Single-residue changes in a minibinder against a Bet v I/Major latex protein domain-containing protein

The target is a Bet v I/Major latex protein domain-containing protein from Marchantiales, possibly a single domain of it.

Target sequence: MPVFTHEMELGISGARYWASVKDHTAVFPKILPEEIASMRFIQGAGELGSVRITKFGPAPEGSYVKEKLVGLQPQKLCVTWAEIEGGHLTQGFSKWIFASQVVAIDDTKCKLKFTIEYDGGDLDNNEGFIDETKEMLTRSFRLLEQYLKQNQAQVTATA

Starting binder sequence: DEELRELAAQVRRDLRLINDYYRRRVAEARRAGDASLARFITLRFRFRLRMLAGTTREELRAIRRRAARR

Computed backbone of the complex, before any changes:
């Protein structure tokens, strides 16, 4: 079964990152406002089996992905989202399952470990696409890190 | 036949919107000297084109299935 992994280090604690996971539907449109037009739950509110939809801007209505939360393991600080409609499934993939796990390093740092399980795609182009996906993950979650640092500092300053 | 013309027109509009937006964003990032942002925008552009191509293929298949039933 084809799978790839990618890791990045964040300059925030694992606990801080994990606490943010419930807010990702609100945060991602804020940190990528011209690329993510909206992100919301259409089933559930973040428990196992919840479904979220991401609509991409400036794209018309046809550019979206629906994802189902198929894994929620708080003891491992791991969430797993399976694409169920749109997204990579419109690009020749028959499966695209994204897991993220937080690994604590110390009180100020953590590591995110991403695991993508997939099937299909374009065999001649998958290696380049995988590299671009890893780069997109790093850049997207670096923006999330920046947002979390700014909001942590803001809360500290007002207390 | 009518459905095919409508799909083609829709795809042309979507391509213009996506192309104009991402080319503007890349040019802005390059003028600001931000090569990292320019690269990120380029990756987003490629992803959006792949999504449009995939959605178009699915709609085309649906049109052909309807025509074959006639």
């Amino acid at each position: 079964m084809p799978v790839f992994t990618h890791e990045m280090e964040l300059g925030i604690s694992g606990a801080r990152y994990w606490a943010s996971v419930k807010d990702h539907t609100a945060v991602f449109p804020k940190i990528l406002p011209e690329e993510i037009a909206s992100m919301r739950f259409i089933q559930g509110a973040g428990e196992l089996g919840s479904v979220r939809i991401t609509k991409f801007g400036p794209a018309p209505e046809g550019s979206y992905v629906k994802e189902k939360l198929v894994g929620l393991q708080p003891q491992k600080l791991c969430v797993t989202w399976a694409e169920i409609e749109g997204g990579h499934l419109t690009q020749g993939f028959s499966k695209w399952i994204f897991a993220s796990q937080v690994v604590a390093i110390d009180d100020t740092k953590c590591k995110l470990k991403f695991t993508i399980e997939y099937d299909g795609g374009d065999l001649d182009n998958n290696e380049g696409f995988i590299d671009e996906t890893k780069e997109m993950l790093t850049r997207s979650f670096r923006l999330l890190e920046q947002y979390l640092k700014q909001n942590q500092a803001q809360v500290t300053a007002t207390a | 036949d009518e459905e095919l013309r409508e799909l083609a027109a829709q795809v042309r509009r979507d391509l213009r919107l996506i192309n104009d937006y991402y080319r503007r964003r890349v040019a802005e990032a390059r003028r600001a000297g931000d090569a990292s942002l320019a690269r990120f925008i380029t990756l987003r552009f490629r992803f959006r084109l792949r999504m449009l191509a995939g959605t178009t293929r699915e709609e085309l298949r649906a049109i052909r299935r309807r025509a074959a039933r006639r």

All structures and effects on binding reported here are computed predictions, not measurements.

Applied to the starting design, glutamate in place of Ser36 in the binder's second helix is predicted to be binding-neutral. The serine hydrogen-bonds to target Arg139 through both backbone and side chain, whereas glutamate only grazes it despite the complementary charge. These bonds appear dispensable, and the starting design remains the running best.

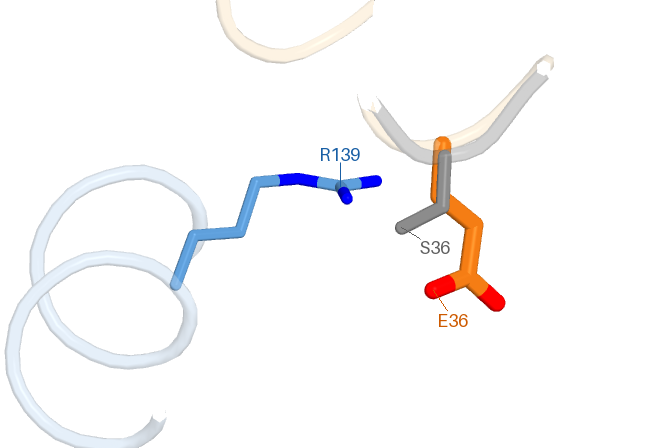
Glutamate in place of Ser36 near target Arg139, with the old side chain gray, the new one orange and target residues blue. Dashes in these pictures mark polar contacts in a single prediction; only those that persist from model to model count as bonds in the text.

The next candidate has lysine in place of Asp14 in the first helix, and predicted binding holds. Aspartate rests against target Pro60, while lysine scarcely reaches it and binder Leu17 takes up the contact. Charge seems to matter little here, and the change is not kept.

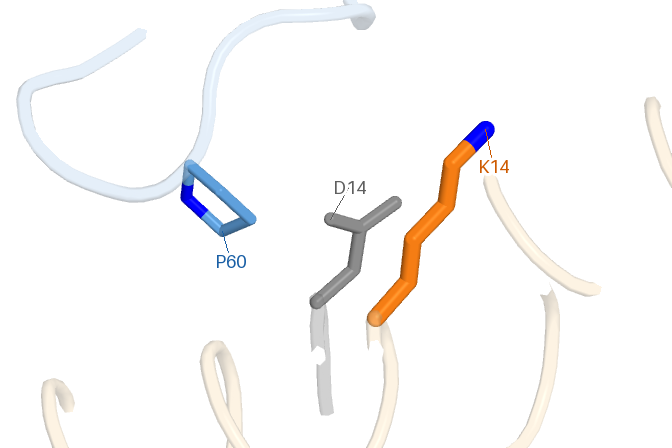
Lysine in place of Asp14, with target Pro60.

With lysine in place of Arg48 in the second helix, the modelled interaction weakens. Arginine lies against target Phe56 and hydrogen-bonds to the backbone of Gly57. Lysine instead bonds to the target's Phe56 backbone and Ser63. Since charge is conserved, arginine's reach and flat, multi-donor tip probably matter, and Arg48 stays.

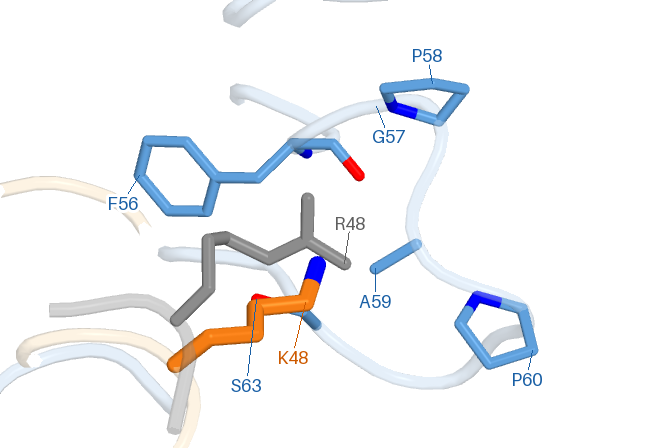
Lysine in place of Arg48, with target Phe56, Gly57 and Ser63.

In silico, affinity with valine in place of Arg46 in the second helix is on par with the running best. The salt bridge to target Glu132 disappears, and valine finds no stable partner. New links from binder Tyr22 and Arg44 to target Glu35 may compensate. The change is not adopted.

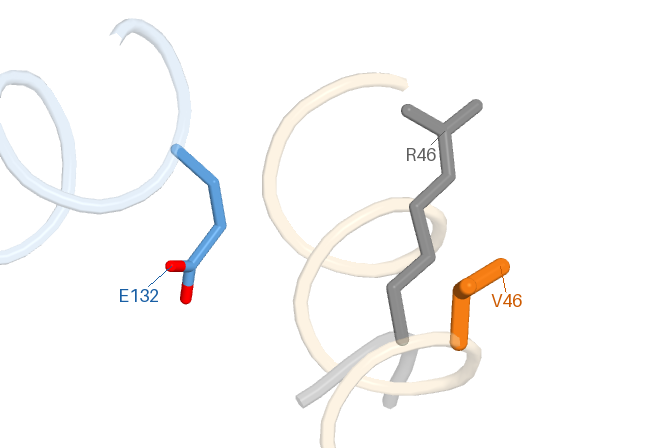
Valine in place of Arg46, with target Glu132.

A candidate with glutamine in place of Asp14 is expected to bind as well as the running best. Contact with target Pro60 gives way to a hydrogen bond with target Glu61. Acidic, basic and neutral side chains thus fare alike here, and Asp14 is retained.

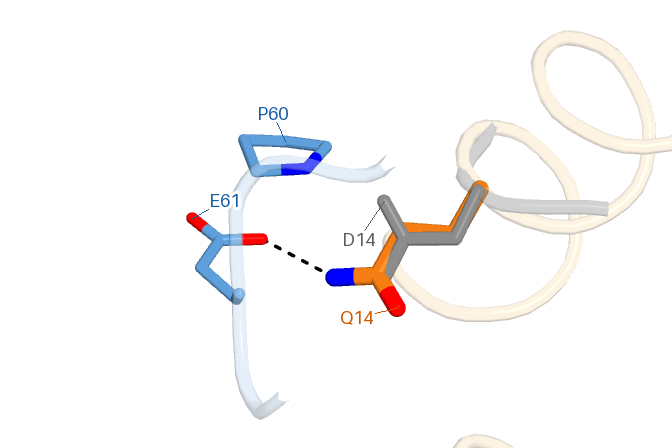
Glutamine in place of Asp14, with target Pro60 and Glu61.

Applied to the running best, leucine in place of Arg25 in the first helix is predicted to be binding-neutral. Salt bridges to target Glu34 and Glu35 are reduced to a nonpolar contact with Glu34. Binder Arg44 now pairs with target Glu35, which may offset the loss. Arg25 remains.

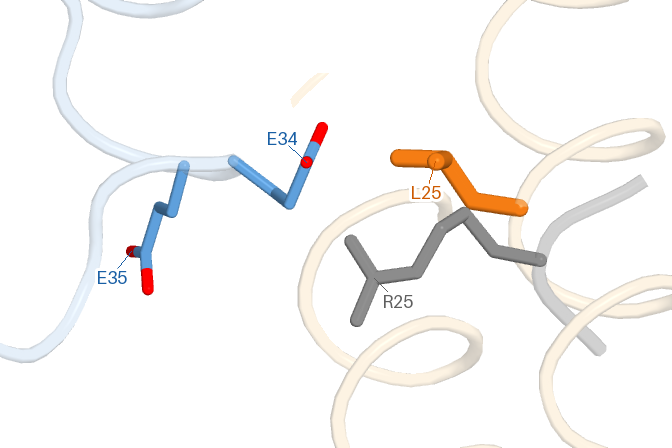
Leucine in place of Arg25, with target Glu34 and Glu35.

For tryptophan in place of Phe47 in the second helix, computed binding improves. Phenylalanine touches target Phe56 and His88, and tryptophan keeps both while extending to Gly87 and Gln91. The larger ring probably covers this partly aromatic surface more fully. Binder Glu58 also meets target Thr90, and this candidate becomes the running best.

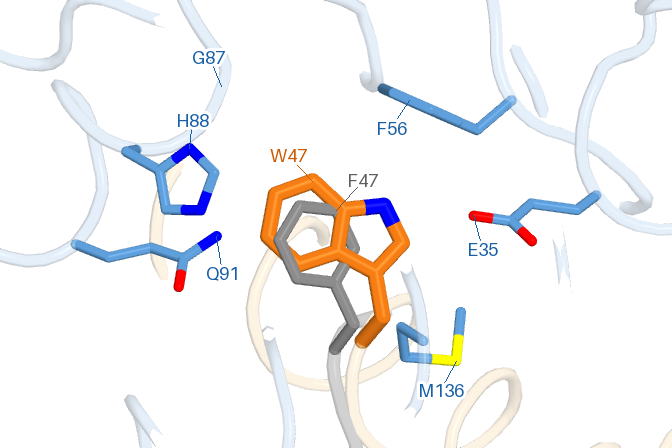
Tryptophan in place of Phe47, with target Phe56, Gly87, His88 and Gln91.

With histidine in place of Met51, one helical turn further on, the predicted interaction is weaker. Methionine nestles against target Phe56, Ser63, Tyr64 and Gly87. Histidine loses both aromatic partners, and binder Trp47 parts from target His88. A flexible, nonpolar chain apparently fits better than a rigid, polar ring, so Met51 stays.

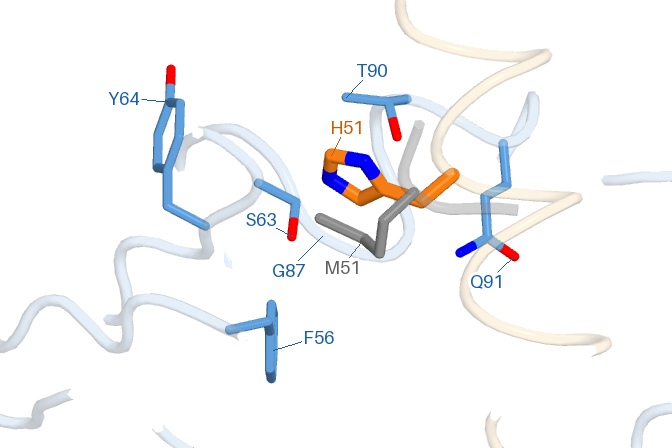
Histidine in place of Met51, with target Phe56, Ser63, Tyr64 and Gly87.

Modelled affinity with leucine in place of Arg50 in the second helix declines relative to the running best. Arginine lies along target Gln91 and Phe129 and forms a salt bridge with Glu132. Leucine offers only a backbone hydrogen bond to target Gln91. The site seems to reward both length and positive charge, and the change is dropped.

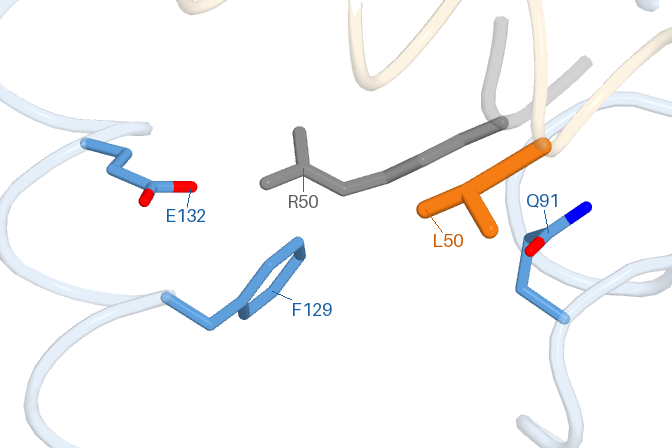
Leucine in place of Arg50, with target Gln91, Phe129 and Glu132.

The candidate with asparagine in place of Arg39, early in the second helix, is a weaker predicted binder. Arginine both leans on target Glu135 and pairs with its charge, whereas asparagine makes no lasting contact. Binder Trp47, Arg50 and Met51 also lose partners. Asparagine is probably too short to reach the target, and it is not kept.

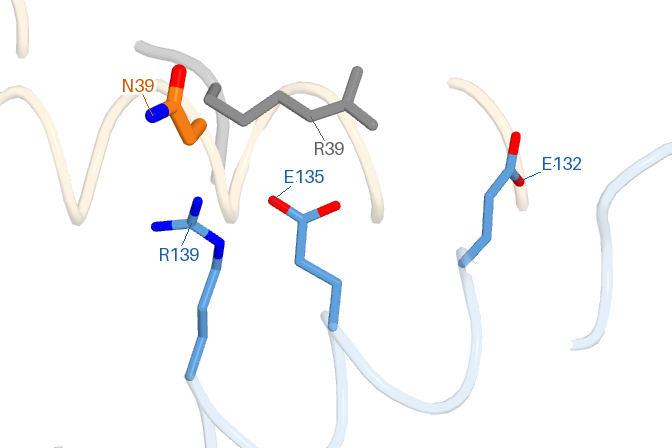
Asparagine in place of Arg39, with target Glu132, Glu135 and Arg139.

Applied to the running best, aspartate in place of Gly54 in the second helix is predicted to disfavor binding strongly. Glycine just brushes target Thr90. The aspartate candidate yields no reliable binding arrangement, so contacts cannot explain the result, although there may be little room for a side chain. The change is discarded.

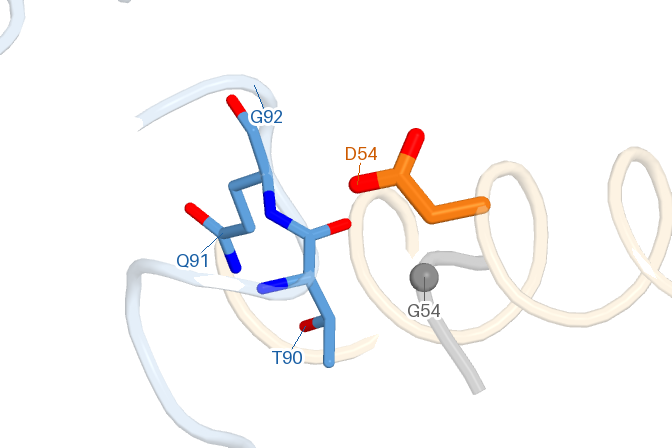
Aspartate in place of Gly54, with target Thr90, Gln91 and Gly92.

For tryptophan in place of Gly54, predicted binding worsens. The ring reaches target Thr90, Gln91 and Gly92, but the binder shifts on the target. Binder Asp14, Tyr21 and Ser36 lose contacts with target Ala59, Glu34 and Arg139, respectively. Both results at this position suggest a close approach best served by glycine, which stays.

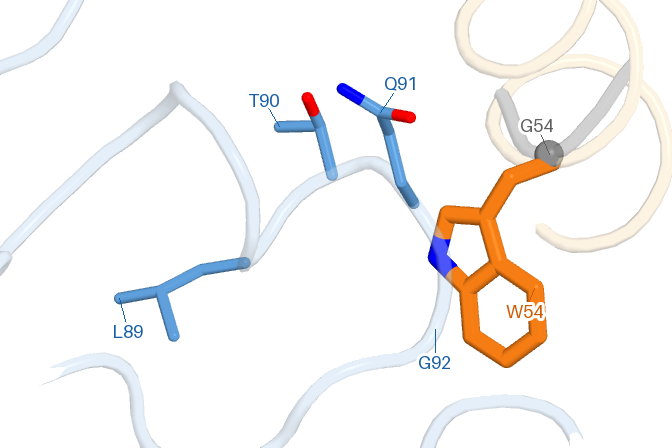
Tryptophan in place of Gly54, with target Thr90, Gln91 and Gly92 and the old binder laid onto the new pose.

With tyrosine in place of Arg48, the computed interaction is greatly weakened. In the running best, arginine touches target Phe56 and hydrogen-bonds to Ser63 and the backbones of Gly57 and Ala59. Tyrosine keeps the target's Phe56 and Gly57 and adds the Glu35 backbone, but gives up Ala59 and Ser63. The binder also loses contacts with target Thr90. Like lysine, tyrosine seems unable to reproduce arginine's hold on this loop, and Arg48 is retained.

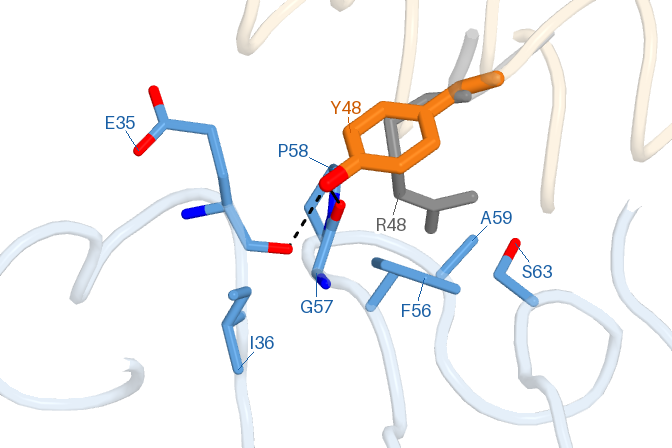
Tyrosine in place of Arg48, with target Glu35, Phe56, Gly57, Ala59 and Ser63.

In silico, affinity with valine in place of Leu43 in the second helix falls below that of the running best. Leucine spans Glu132, Glu135 and Met136 on a target helix, while valine misses Glu135. The bonds from binder Ser36 to target Arg139 also go. The shorter side chain probably fills this space less well, and the change is dropped.

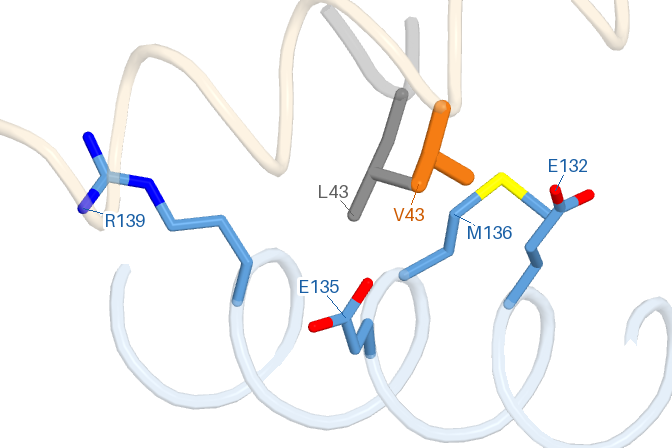
Valine in place of Leu43, with target Glu132, Glu135 and Met136.

A candidate with lysine in place of Glu58, further along the second helix, is expected to bind more weakly. Glutamate rests against target Thr90, while lysine has no consistent partner, and binder Arg57 loses its bond to that threonine's backbone. The contacts do not show whether charge or shape is responsible. Glu58 stays.

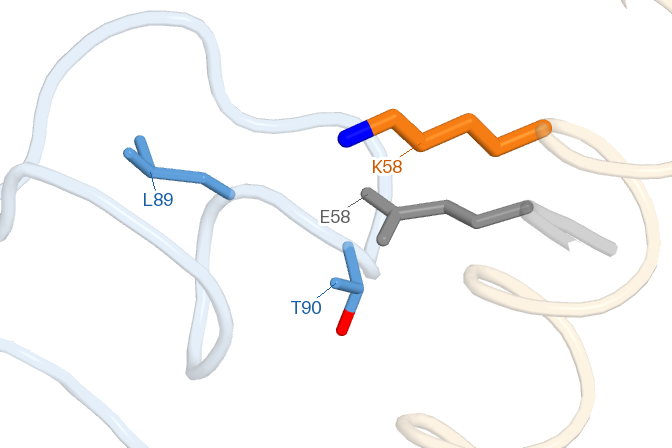
Lysine in place of Glu58, with target Leu89 and Thr90.

Applied to the running best, tryptophan in place of Arg44 in the second helix is predicted to favor binding. Both side chains touch target Glu35 and Met136, but tryptophan trades the Glu35 salt bridge for contact with Phe56. An aromatic ring between target Phe56 and Met136 appears to be worth more than the charge pair. Binder Tyr22 also gains a bond to the target's Gly57 backbone, and this candidate becomes the running best.

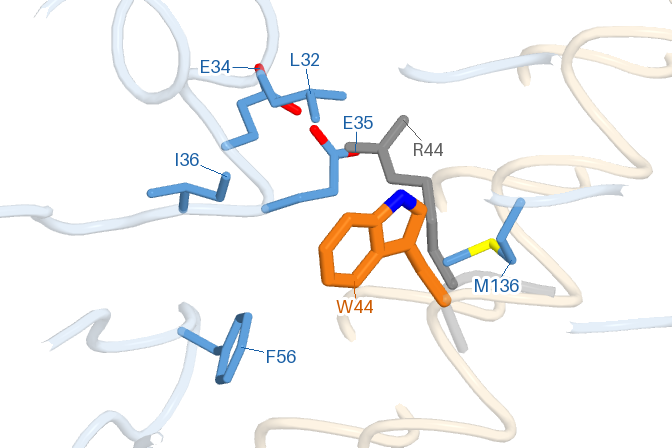
Tryptophan in place of Arg44, with target Glu35, Phe56 and Met136.

For phenylalanine in place of Arg39, modelled binding holds. The salt bridge to target Glu135 and the contact with target Arg139 are lost, but the ring still lies against Glu135. Together with the asparagine result, this suggests that reaching the target matters more here than charge. The change is not adopted.

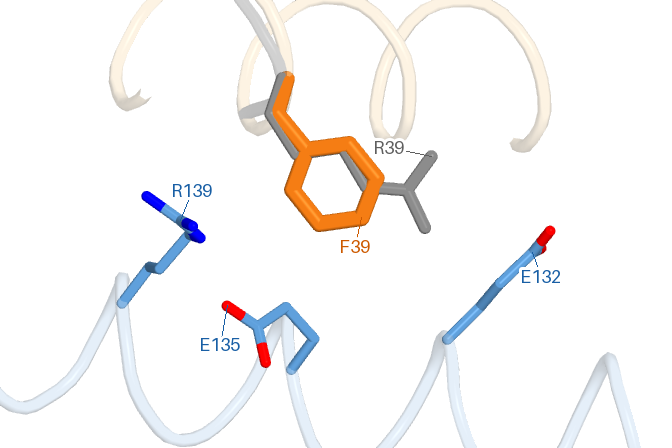
Phenylalanine in place of Arg39, with target Glu135 and Arg139.

With arginine in place of Tyr22 in the first helix, the predicted interaction is strengthened. Tyrosine touches target Pro58 and bonds to the Gly57 backbone, yet arginine has no persistent target contact. Binder Leu17, Ile18 and Tyr21 gain contacts with target Ala59, Pro58 and Glu35, respectively, while binder Arg48 and Met51 lose some of theirs. The first helix may settle more favorably, but the contacts do not clearly explain the gain. This candidate becomes the running best.

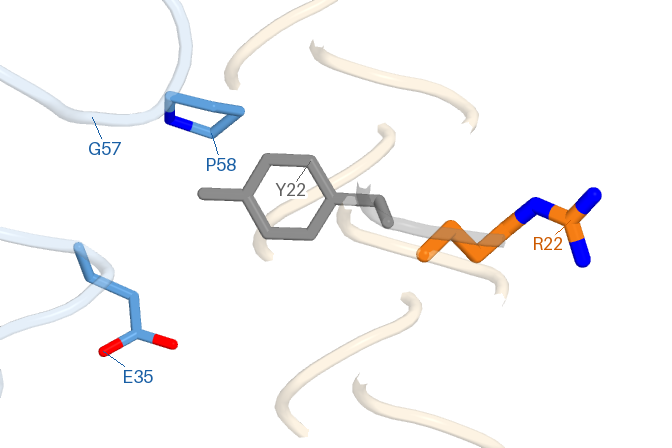
Arginine in place of Tyr22, with target Glu35, Gly57 and Pro58.

Computed affinity with tyrosine in place of Trp44 is on par with the running best. Tyrosine keeps the contacts with target Glu35, Phe56 and Met136 and the bond to the Gly57 backbone, and adds a bond to the Glu35 backbone. Either aromatic side chain seems to serve, and Trp44 is retained.

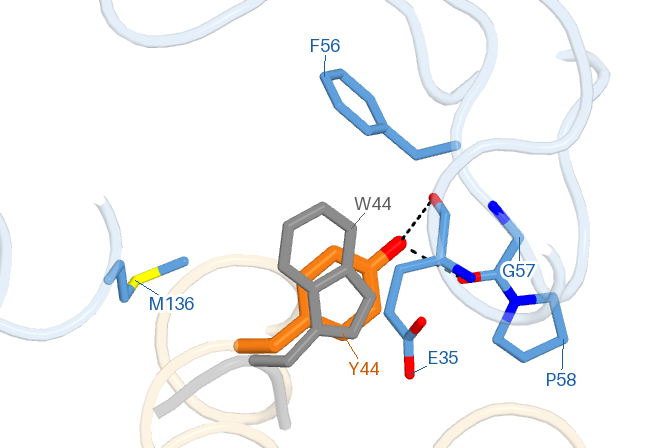
Tyrosine in place of Trp44, with target Glu35, Phe56, Gly57 and Met136.

The overall best design carries tryptophan in place of Phe47, tryptophan in place of Arg44 and arginine in place of Tyr22. It is predicted to bind far better than the starting design, and its interface is modelled with confidence.

Final binder sequence: DEELRELAAQVRRDLRLINDYRRRRVAEARRAGDASLARFITLWFRWRLRMLAGTTREELRAIRRRAARR

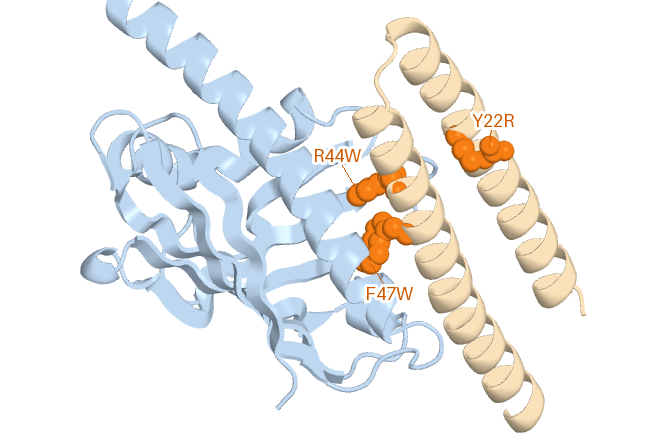
The whole final complex, with the target pale blue, the binder pale orange and the side chains that differ from the start as orange spheres.

Against this target, the predictions favor an interface carried by the binder's second helix, with large nonpolar side chains around target Phe56 and Met136: tryptophan or tyrosine at binder position 44, tryptophan at 47, methionine at 51 and leucine at 43. They favor arginine at 48 for the target loop from Gly57 to Ser63, and at 50 for target Gln91 and Glu132. Binder position 39 calls for a side chain that reaches target Glu135, either arginine or phenylalanine. Near target Thr90, glycine is preferred at binder position 54 and glutamate at 58. In the first helix, which lies against target Glu34, Glu35, Pro58 and Ala59, arginine is preferred to tyrosine at 22, apparently indirectly.

Binder positions 14, 25, 36 and 46 tolerate the changes tried, so not every salt bridge or hydrogen bond needs preserving. The predictions weigh most heavily against aspartate at 54 and tyrosine at 48. They also discourage tryptophan at 54, lysine at 48 or 58, histidine at 51, and shorter side chains at 39, 43 and 50 that fall out of reach of their target partners.